# Editing a minibinder against gamma-glutamylcyclotransferase

The target is gamma-glutamylcyclotransferase from an unclassified Novosphingobium.

Target sequence: MRFFFYGTLQHGNTNPVARAVHARLAQLGEATMRGRLYAVREASGWYPVLVPGQGTVHGALYETRPDFTQADLAMLDGWEDFDPRRPGRSLYVRRLLPVDAQPGRDEAAHAYVYNRTLPRSARRIASGNFNCWLTHTGLPAFGSRRVVPAERNGIPLPFRHTRSNGARFNDTNSSDQPG

Starting binder sequence: SEEEEEESEELRELYREFFERVREVMEEGEYEDEEIAEELYEFMKRLYELASDPEVFREFMREIRERFGLPPL

Predicted complex (target, then binder):
């Protein structure tokens, strides 16, 4: 299975999820994918989103090692908030798309494509290269710094109720009961 | 649905244990250690393998990203 990463999951990122995922992947080298690249701002930095369109996006191509399992894929999908059963509700959608890594080869790789309306504050990365954009602008990448988890109400529970954010974990009655 | 409730409670307890471990690691500054990063990743894989409802696992992943201030990728 092959992945195209164009953002914070690329090799050399100090993000601990990126480090753990790369233990299950082999780097195949630089690659490009057709599409448009935008930078989206969050409180702690900028991250790239790939959207459909004319243009070239720069990234790297990775292949799964023999020890890569369905659990590892679920980790990537869960990190990207991609639900293969409910793609319309996902922040990103994983798609198998043409990738250009070597001249004259027909290759495809899995990429996470943005599945929300672009915010008005999004910046077009005309070069299609997020790492170059960061270097040129001097702006921080989201997730490039250590962050201590914030406690809410002093209760360190793994399940926060996310009802206001659209996740209906406790409201799955339609999937559990025939009727 | 009793089996689903028991599994969901079991998963919540396991996720709570994971958050406590992550908090300890972050407070002690061990977060960048490769062996500890691997430990956390294997713990998350165990949670996935035990879950019968993928939505429970995805909600957990959203909580991790929110609490650590980590982006979607």
């Amino acid at each position: 299975m092959r992945f195209f990463f164009y953002g914070t999951l690329q090799h050399g990122n100090t993000n601990p999820v990126a480090r753990a995922v790369h233990a299950r992947l082999a780097q195949l080298g630089e690659a490009t994918m057709r599409g448009r690249l935008y930078a989206v701002r969050e409180a702690s930095g900028w991250y790239p989103v790939l959207v459909p369109g004319q243009g070239t996006v720069h990234g790297a191509l990775y292949e799964t090692r023999p020890d890569f399992t369905q659990a590892d894929l679920a980790m990537l999908d869960g990190w990207e908030d991609f639900d293969p059963r409910r793609p319309g509700r996902s922040l990103y959608v994983r798609r198998l798309l043409p990738v250009d890594a070597q001249p004259g080869r027909d290759e495809a790789a899995h990429a996470y494509v943005y599945n929300r309306t672009l915010p008005r504050s999004a910046r077009r990365i005309a070069s299609g290269n997020f790492n170059c954009w960061l270097t040129h602008t001097g702006l921080p990448a989201f997730g490039s710094r250590r962050v201590v988890p914030a406690e809410r109400n002093g209760i360190p529970l793994p399940f926060r109720h996310t009802r206001s954010n659209g996740a209906r974990f406790n409201d799955t009655n339609s999937s559990d009961q025939p009727g | 649905s009793e089996e689903e409730e028991e599994e969901s409670e079991e998963l919540r307890e396991l996720y709570r244990e994971f958050f406590e471990r992550v908090r300890e690691v972050m407070e002690e500054g061990e977060y960048e250690d490769e062996e500890i990063a691997e430990e956390l990743y294997e713990f998350m894989k165990r949670l996935y393998e035990l879950a019968s409802d993928p939505e429970v696992f995805r909600e957990f992943m959203r909580e991790i990203r929110e609490r650590f201030g980590l982006p979607p990728l």

All structures and binding changes here come from computed predictions, not from measurements.

## Proline 72 to arginine, leucine 73 to valine

In the binder's tail, Pro72 touches target Tyr47, Leu91 and Tyr92, while Leu73 meets target Thr8, Leu9, Trp79 and Glu80. What does replacing both do?

Predicted binding improves, and this variant becomes the parent for further edits. The tail repositions: Arg72 hydrogen-bonds to target Thr8 and Tyr47, and Val73 pairs its backbone with target Tyr6 and Gly7. The new backbone bonds may explain the gain, though neither edit is tested alone.

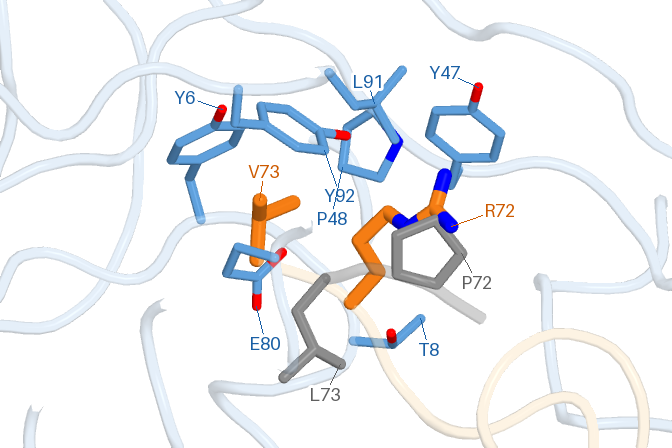
Proline 72 to arginine and leucine 73 to valine, with old side chains gray, new ones orange, and target residues including Tyr6, Thr8 and Tyr47 blue. Each close-up shows one of several predicted models, with close polar atoms joined by dashes; the text follows the consensus of the predictions, so the two can differ.

## Leucine 40 to glutamate

Leu40, in the binder's second helix, rests against target Pro16. How does an acid fare here?

Predicted affinity decreases, and the variant has no reliable placement on the target. A charge is probably costly against the nonpolar proline ring.

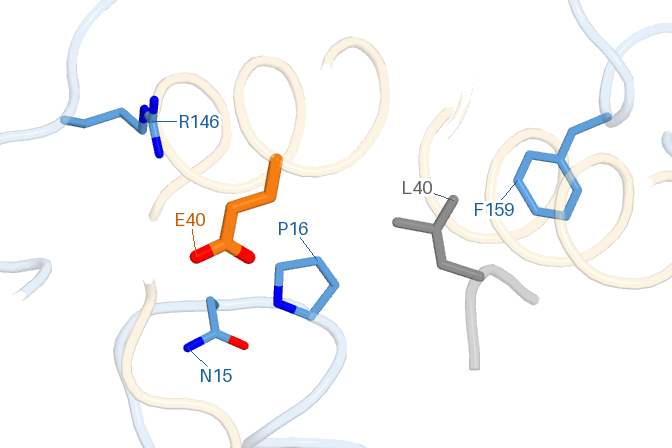
Leucine 40 to glutamate, overlaid on the parent's pose near target Asn15 and Pro16.

## Arginine 72 to isoleucine, valine 73 to alanine

Binder Arg72 hydrogen-bonds to target Tyr47, and Val73 touches target Tyr6, Pro48 and Tyr92. What follows when both change?

Predicted binding is essentially unchanged, so the parent stays. The Tyr47 bond and Pro48 contact go but the backbone bonds survive, suggesting that the main chain does much of the tail's work.

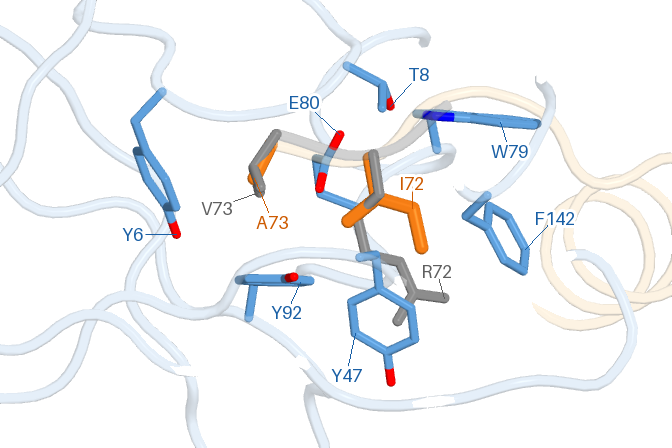
Arginine 72 to isoleucine and valine 73 to alanine, beside target Tyr6, Tyr47 and Tyr92.

## Glutamate 17 to arginine, phenylalanine 68 to leucine

Glu17, in the binder's first helix, has no lasting target contact; Phe68, in the third, touches target Pro149. What is their combined effect when edited?

The modelled interaction gets weaker. Arg17 finds no steady partner, Leu68 meets target Val147, and the shifted binder loses both salt bridges to target Arg24. That loss may matter, but either edit could be responsible.

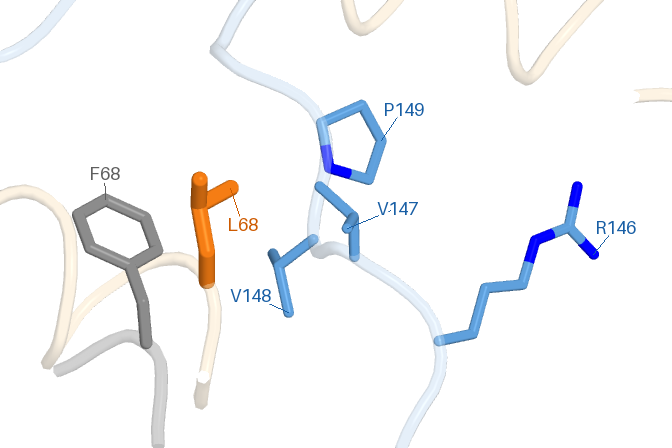
Phenylalanine 68 to leucine, near target Val147 and Pro149.

## Proline 71 to aspartate

The parent's tail residue Pro71 lies against target Thr8, Leu9 and Asn15, and its backbone bonds to target Trp79. What does aspartate do?

Predicted binding is reduced, and the binder's position becomes uncertain. This partly nonpolar site may not compensate a carboxylate for the water it must shed.

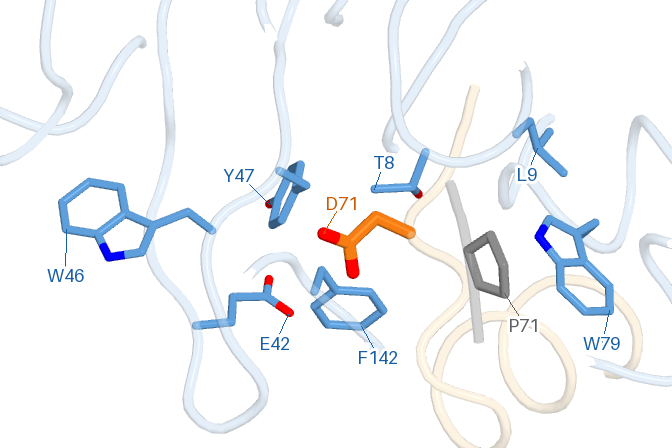
Proline 71 to aspartate, overlaid on the parent's pose near target Thr8, Leu9 and Trp79.

## Proline 71 to valine

What if valine takes that same place beside target Thr8, Leu9 and Asn15?

Predicted affinity holds about level, and the edit is not kept. Val71 retains the backbone bond and touches target Leu9, Asn15, Val17 and Trp79, so the proline ring appears dispensable.

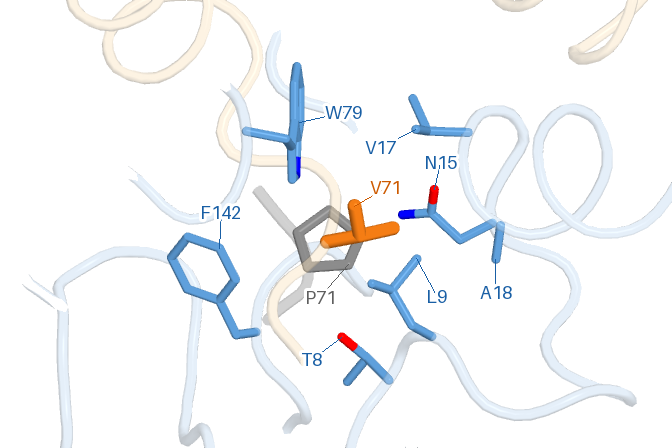
Proline 71 to valine, among target Leu9, Asn15, Val17 and Trp79.

## Isoleucine 36 to valine, glutamate 39 to arginine

Neither of these residues in the binder's second helix steadily touches the target. What comes of editing them?

Predicted binding is about the same, and the parent stands. The replacements also lack steady contacts, which probably explains the tolerance.

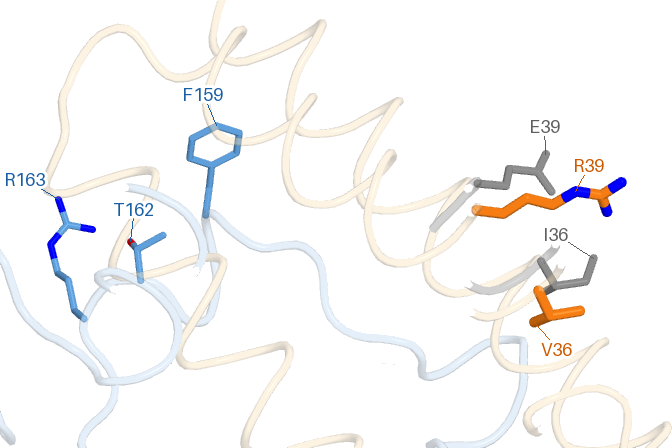
Isoleucine 36 to valine and glutamate 39 to arginine, with target Phe159, Thr162 and Arg163.

## Glutamate 38 to histidine, tyrosine 48 to arginine, phenylalanine 68 to methionine

Binder Glu38 forms a salt bridge with target Arg24, Tyr48 covers target Ala71 and Ala74, and Phe68 meets target Pro149. How does the triple variant fare?

The modelled interaction weakens, leaving no dependable pose. Removing a charge pair or putting arginine against alanines could each hurt, but the effects cannot be separated.

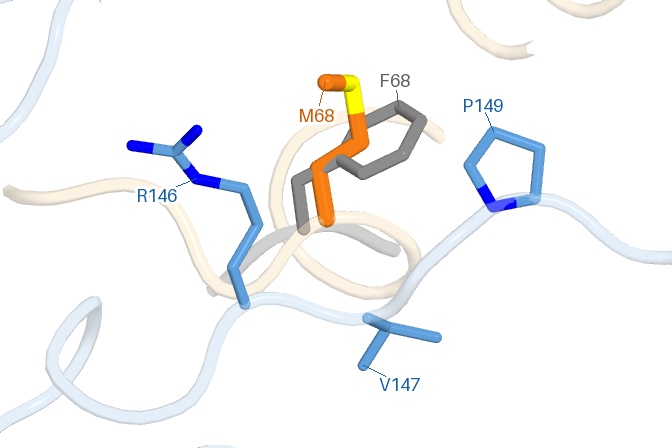
Phenylalanine 68 to methionine, near target Arg146, Val147 and Pro149.

## Proline 54 to glycine, arginine 72 to glycine

Pro54, in the binder's third helix, touches target Arg85; Arg72 contacts target Thr8, Tyr47, Tyr92 and Phe142. What happens without these side chains?

There is little change in predicted affinity, and neither edit is kept. Both glycines only graze the target, while binder Arg12 reaches target Phe159. The contacts do not readily explain why so little changes.

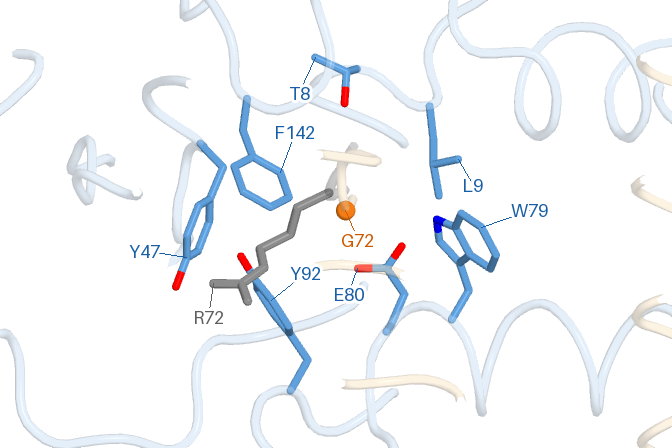
Arginine 72 to glycine, with target Thr8, Tyr47 and Glu80.

## Alanine 37 to leucine, proline 54 to glutamine, proline 71 to glycine

Ala37, in the binder's second helix, touches target Pro16. Pro54 meets target Arg85, and Pro71 meets target Thr8, Leu9 and Asn15. What do these edits do together?

Predicted affinity increases greatly, making this the parent. Leu37 spans target Pro16, Arg19 and Ala20, Gln54 brushes target Ala74, and the Gly71 backbone bonds to target Asn15 and Trp79. The binder shifts, bringing its Val22 onto target Val17 and its Met44 onto target Val21. Fuller nonpolar packing and a more flexible tail may both help; no single edit can be credited.

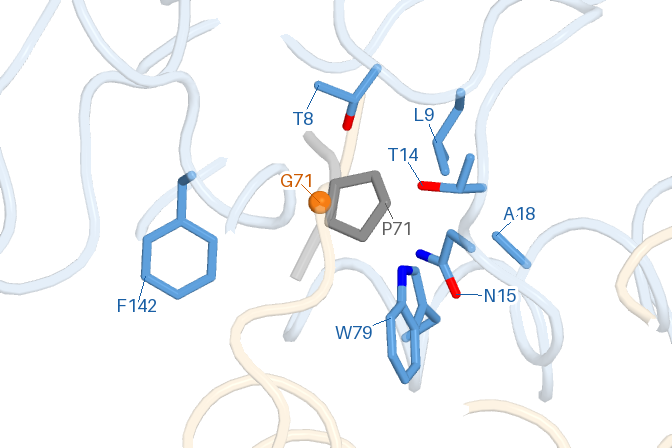
Proline 71 to glycine, near target Leu9, Asn15 and Trp79.

## Arginine 72 to glutamine

Binder Arg72 now forms a salt bridge with target Glu80 and also contacts target Thr8 and Tyr92. How does a neutral amide compare?

Predicted binding is reduced. Gln72 touches only target Tyr47. Arginine was replaceable in the earlier pose, so its value here probably comes from the new pairing with Glu80.

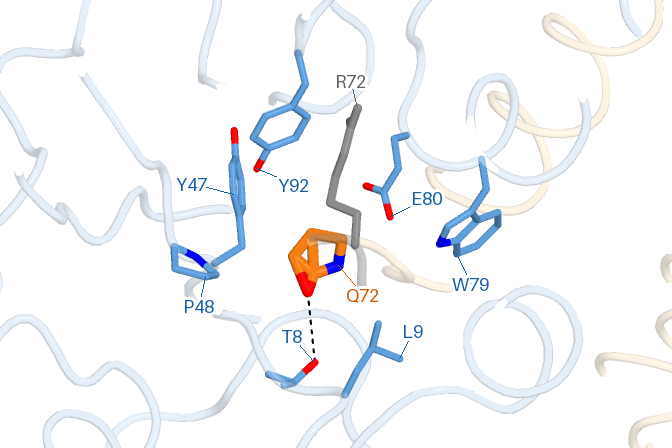
Arginine 72 to glutamine, beside target Tyr47, Glu80 and Tyr92.

## Phenylalanine 68 to leucine

In this parent, Phe68 has no persistent target contact. What does leucine do on its own?

The modelled interaction gets stronger, and the edit is carried forward. Leu68 only skims target Val148, but binder Gln54, Arg65 and Arg72 gain contacts with target Ala74, Asp81 and Trp79, respectively. The benefit seems indirect. The earlier variant with this leucine had another parent and a second edit, either of which could explain the difference.

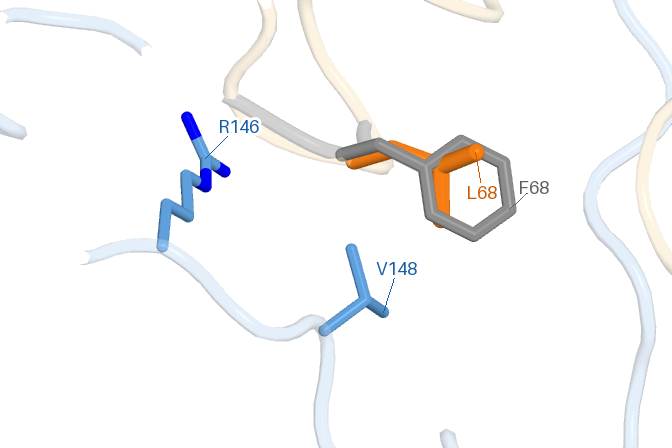
Phenylalanine 68 to leucine, with target Arg146 and Val148.

## Glutamate 32 to aspartate, methionine 44 to phenylalanine, arginine 65 to lysine

Binder loop residue Glu32 pairs with target Arg19. Met44, in the second helix, touches target Val17 and Val21, and Arg65, in the third, engages target Trp79 and Asp81. What results from changing all three?

Predicted affinity decreases sharply, and no trustworthy pose emerges. Every charge is preserved, so reach or shape is the likely cause, though this variant cannot show where.

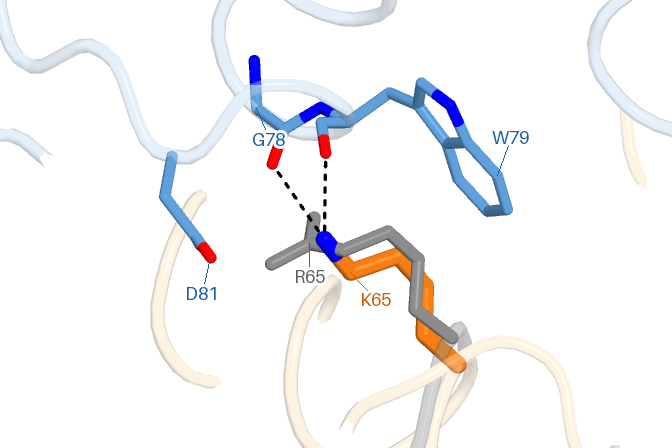
Arginine 65 to lysine, near target Gly78, Trp79 and Asp81.

## Tyrosine 15 to leucine, valine 22 to leucine, methionine 44 to valine

From the binder's first helix, Tyr15 touches target Leu157 and Val22 touches target Val17. Met44 lies against target Val17 and Val21. How do different nonpolar shapes fare?

The modelled interaction gets much weaker. Neither leucine holds a steady contact, Val44 moves to target Met75, and binder Val25 and Met26 leave target Pro16. Together the edits seem to unseat the first helix.

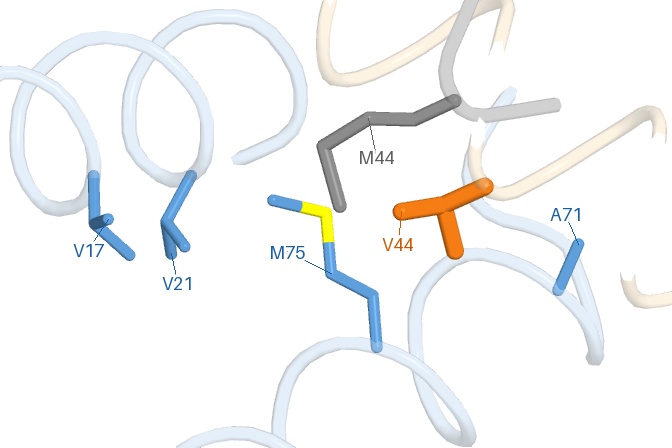
Methionine 44 to valine, among target Val17, Val21 and Met75.

## Glutamate 32 to aspartate

Binder Glu32 forms a salt bridge with target Arg19. What happens when shortening it is the only edit?

Predicted binding is greatly reduced, and the binder cannot be placed with confidence. Aspartate, one carbon shorter, may fail to reach Arg19. This edit alone could account for the loss in the triple variant containing it.

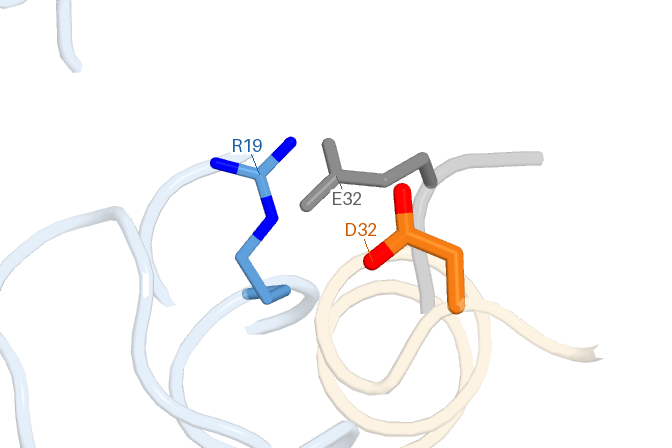
Glutamate 32 to aspartate, overlaid on the parent's pose beside target Arg19.

## Tyrosine 41 to tryptophan, methionine 44 to phenylalanine, arginine 67 to glutamate

In the binder's second helix, Tyr41 touches target Ala20, Ala23, Arg24 and Met75 and hydrogen-bonds to target Asp72, while Met44 meets target Val17 and Val21. Arg67, in the third, touches target Pro156. What do two larger side chains and a charge reversal bring?

Predicted affinity decreases steeply. Trp41 lacks the Asp72 bond, Phe44 moves to target Met75 and Trp79, and Glu67 pairs with target Arg152. The first helix loses contacts with target Pro16 and Val17. Added bulk may displace the binder, although no edit is isolated.

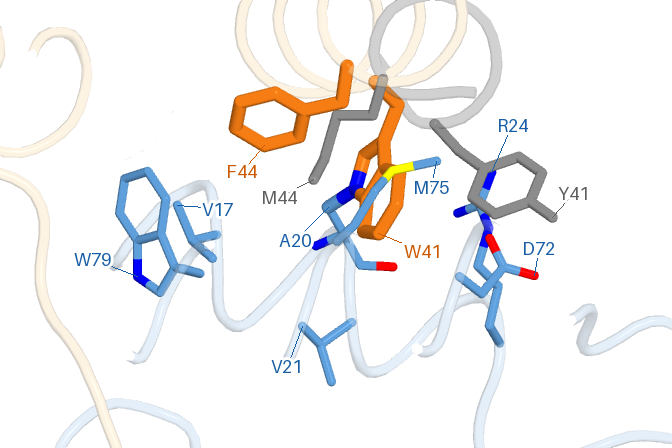
Tyrosine 41 to tryptophan and methionine 44 to phenylalanine, with target Val21, Asp72 and Met75.

## Glutamate 63 to tyrosine

Glu63, in the binder's third helix, lightly brushes target Pro156. What does an aromatic ring do here?

The modelled interaction weakens. Tyr63 reaches target Ile155, but binder Arg65, Arg67 and Arg72 lose contacts with target Asp81, Pro156 and Trp79, respectively. Those losses apparently outweigh the added packing.

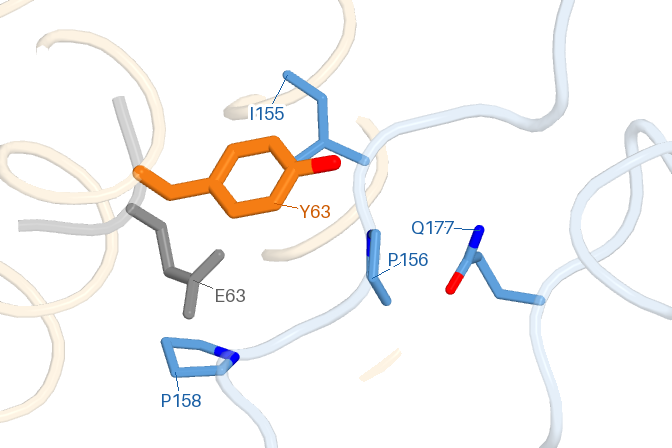
Glutamate 63 to tyrosine, near target Ile155 and Pro156.

## Arginine 65 to lysine

Binder Arg65 lies against target Trp79, bonds to its backbone and pairs with target Asp81. How does lysine compare as a lone edit?

Predicted binding is sharply reduced. Lys65 keeps the Trp79 contacts and adds target Phe142, but both it and binder Arg58 lack the Asp81 salt bridge. Arginine's broad guanidinium group can probably serve two partners where lysine's amine serves one.

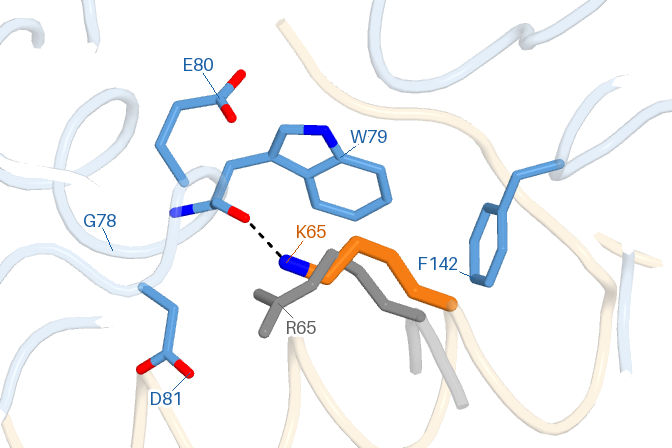
Arginine 65 to lysine, beside target Trp79, Asp81 and Phe142.

## The final design and what the target favors

The best design overall is: SEEEEEESEELRELYREFFERVREVMEEGEYEDEEILEELYEFMKRLYELASDQEVFREFMREIRERLGLGRV

It carries alanine 37 to leucine, proline 54 to glutamine, phenylalanine 68 to leucine, proline 71 to glycine, proline 72 to arginine and leucine 73 to valine. Its interface is modelled confidently, and predicted binding is far stronger than at the start.

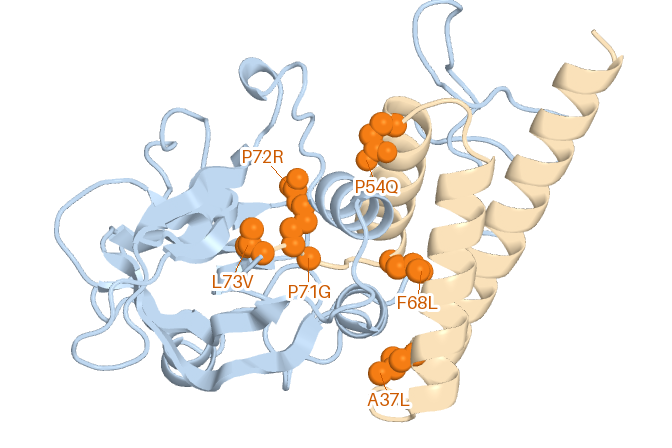
The final complex, with the target pale blue, the binder pale orange and side chains that differ from the start as orange spheres.

The predictions favor a closely fitted nonpolar face over target Pro16, Val17, Ala20, Val21 and Met75, supplied here by binder Val22, Leu40, Tyr41 and Met44. Around it, they favor glutamate at binder position 32 for target Arg19, and arginine at 65 for target Trp79 and Asp81. They also favor a tail whose backbone bonds to target Tyr6, Gly7 and Thr8, with an uncharged residue at binder position 71 and, in the final pose, leucine at 68 and arginine at 72.

They argue against acids at binder positions 40 and 71, tyrosine at 63, and resizing several packed side chains around position 44 at once. They also disfavor aspartate at 32 and lysine at 65, where matching the charge is not enough.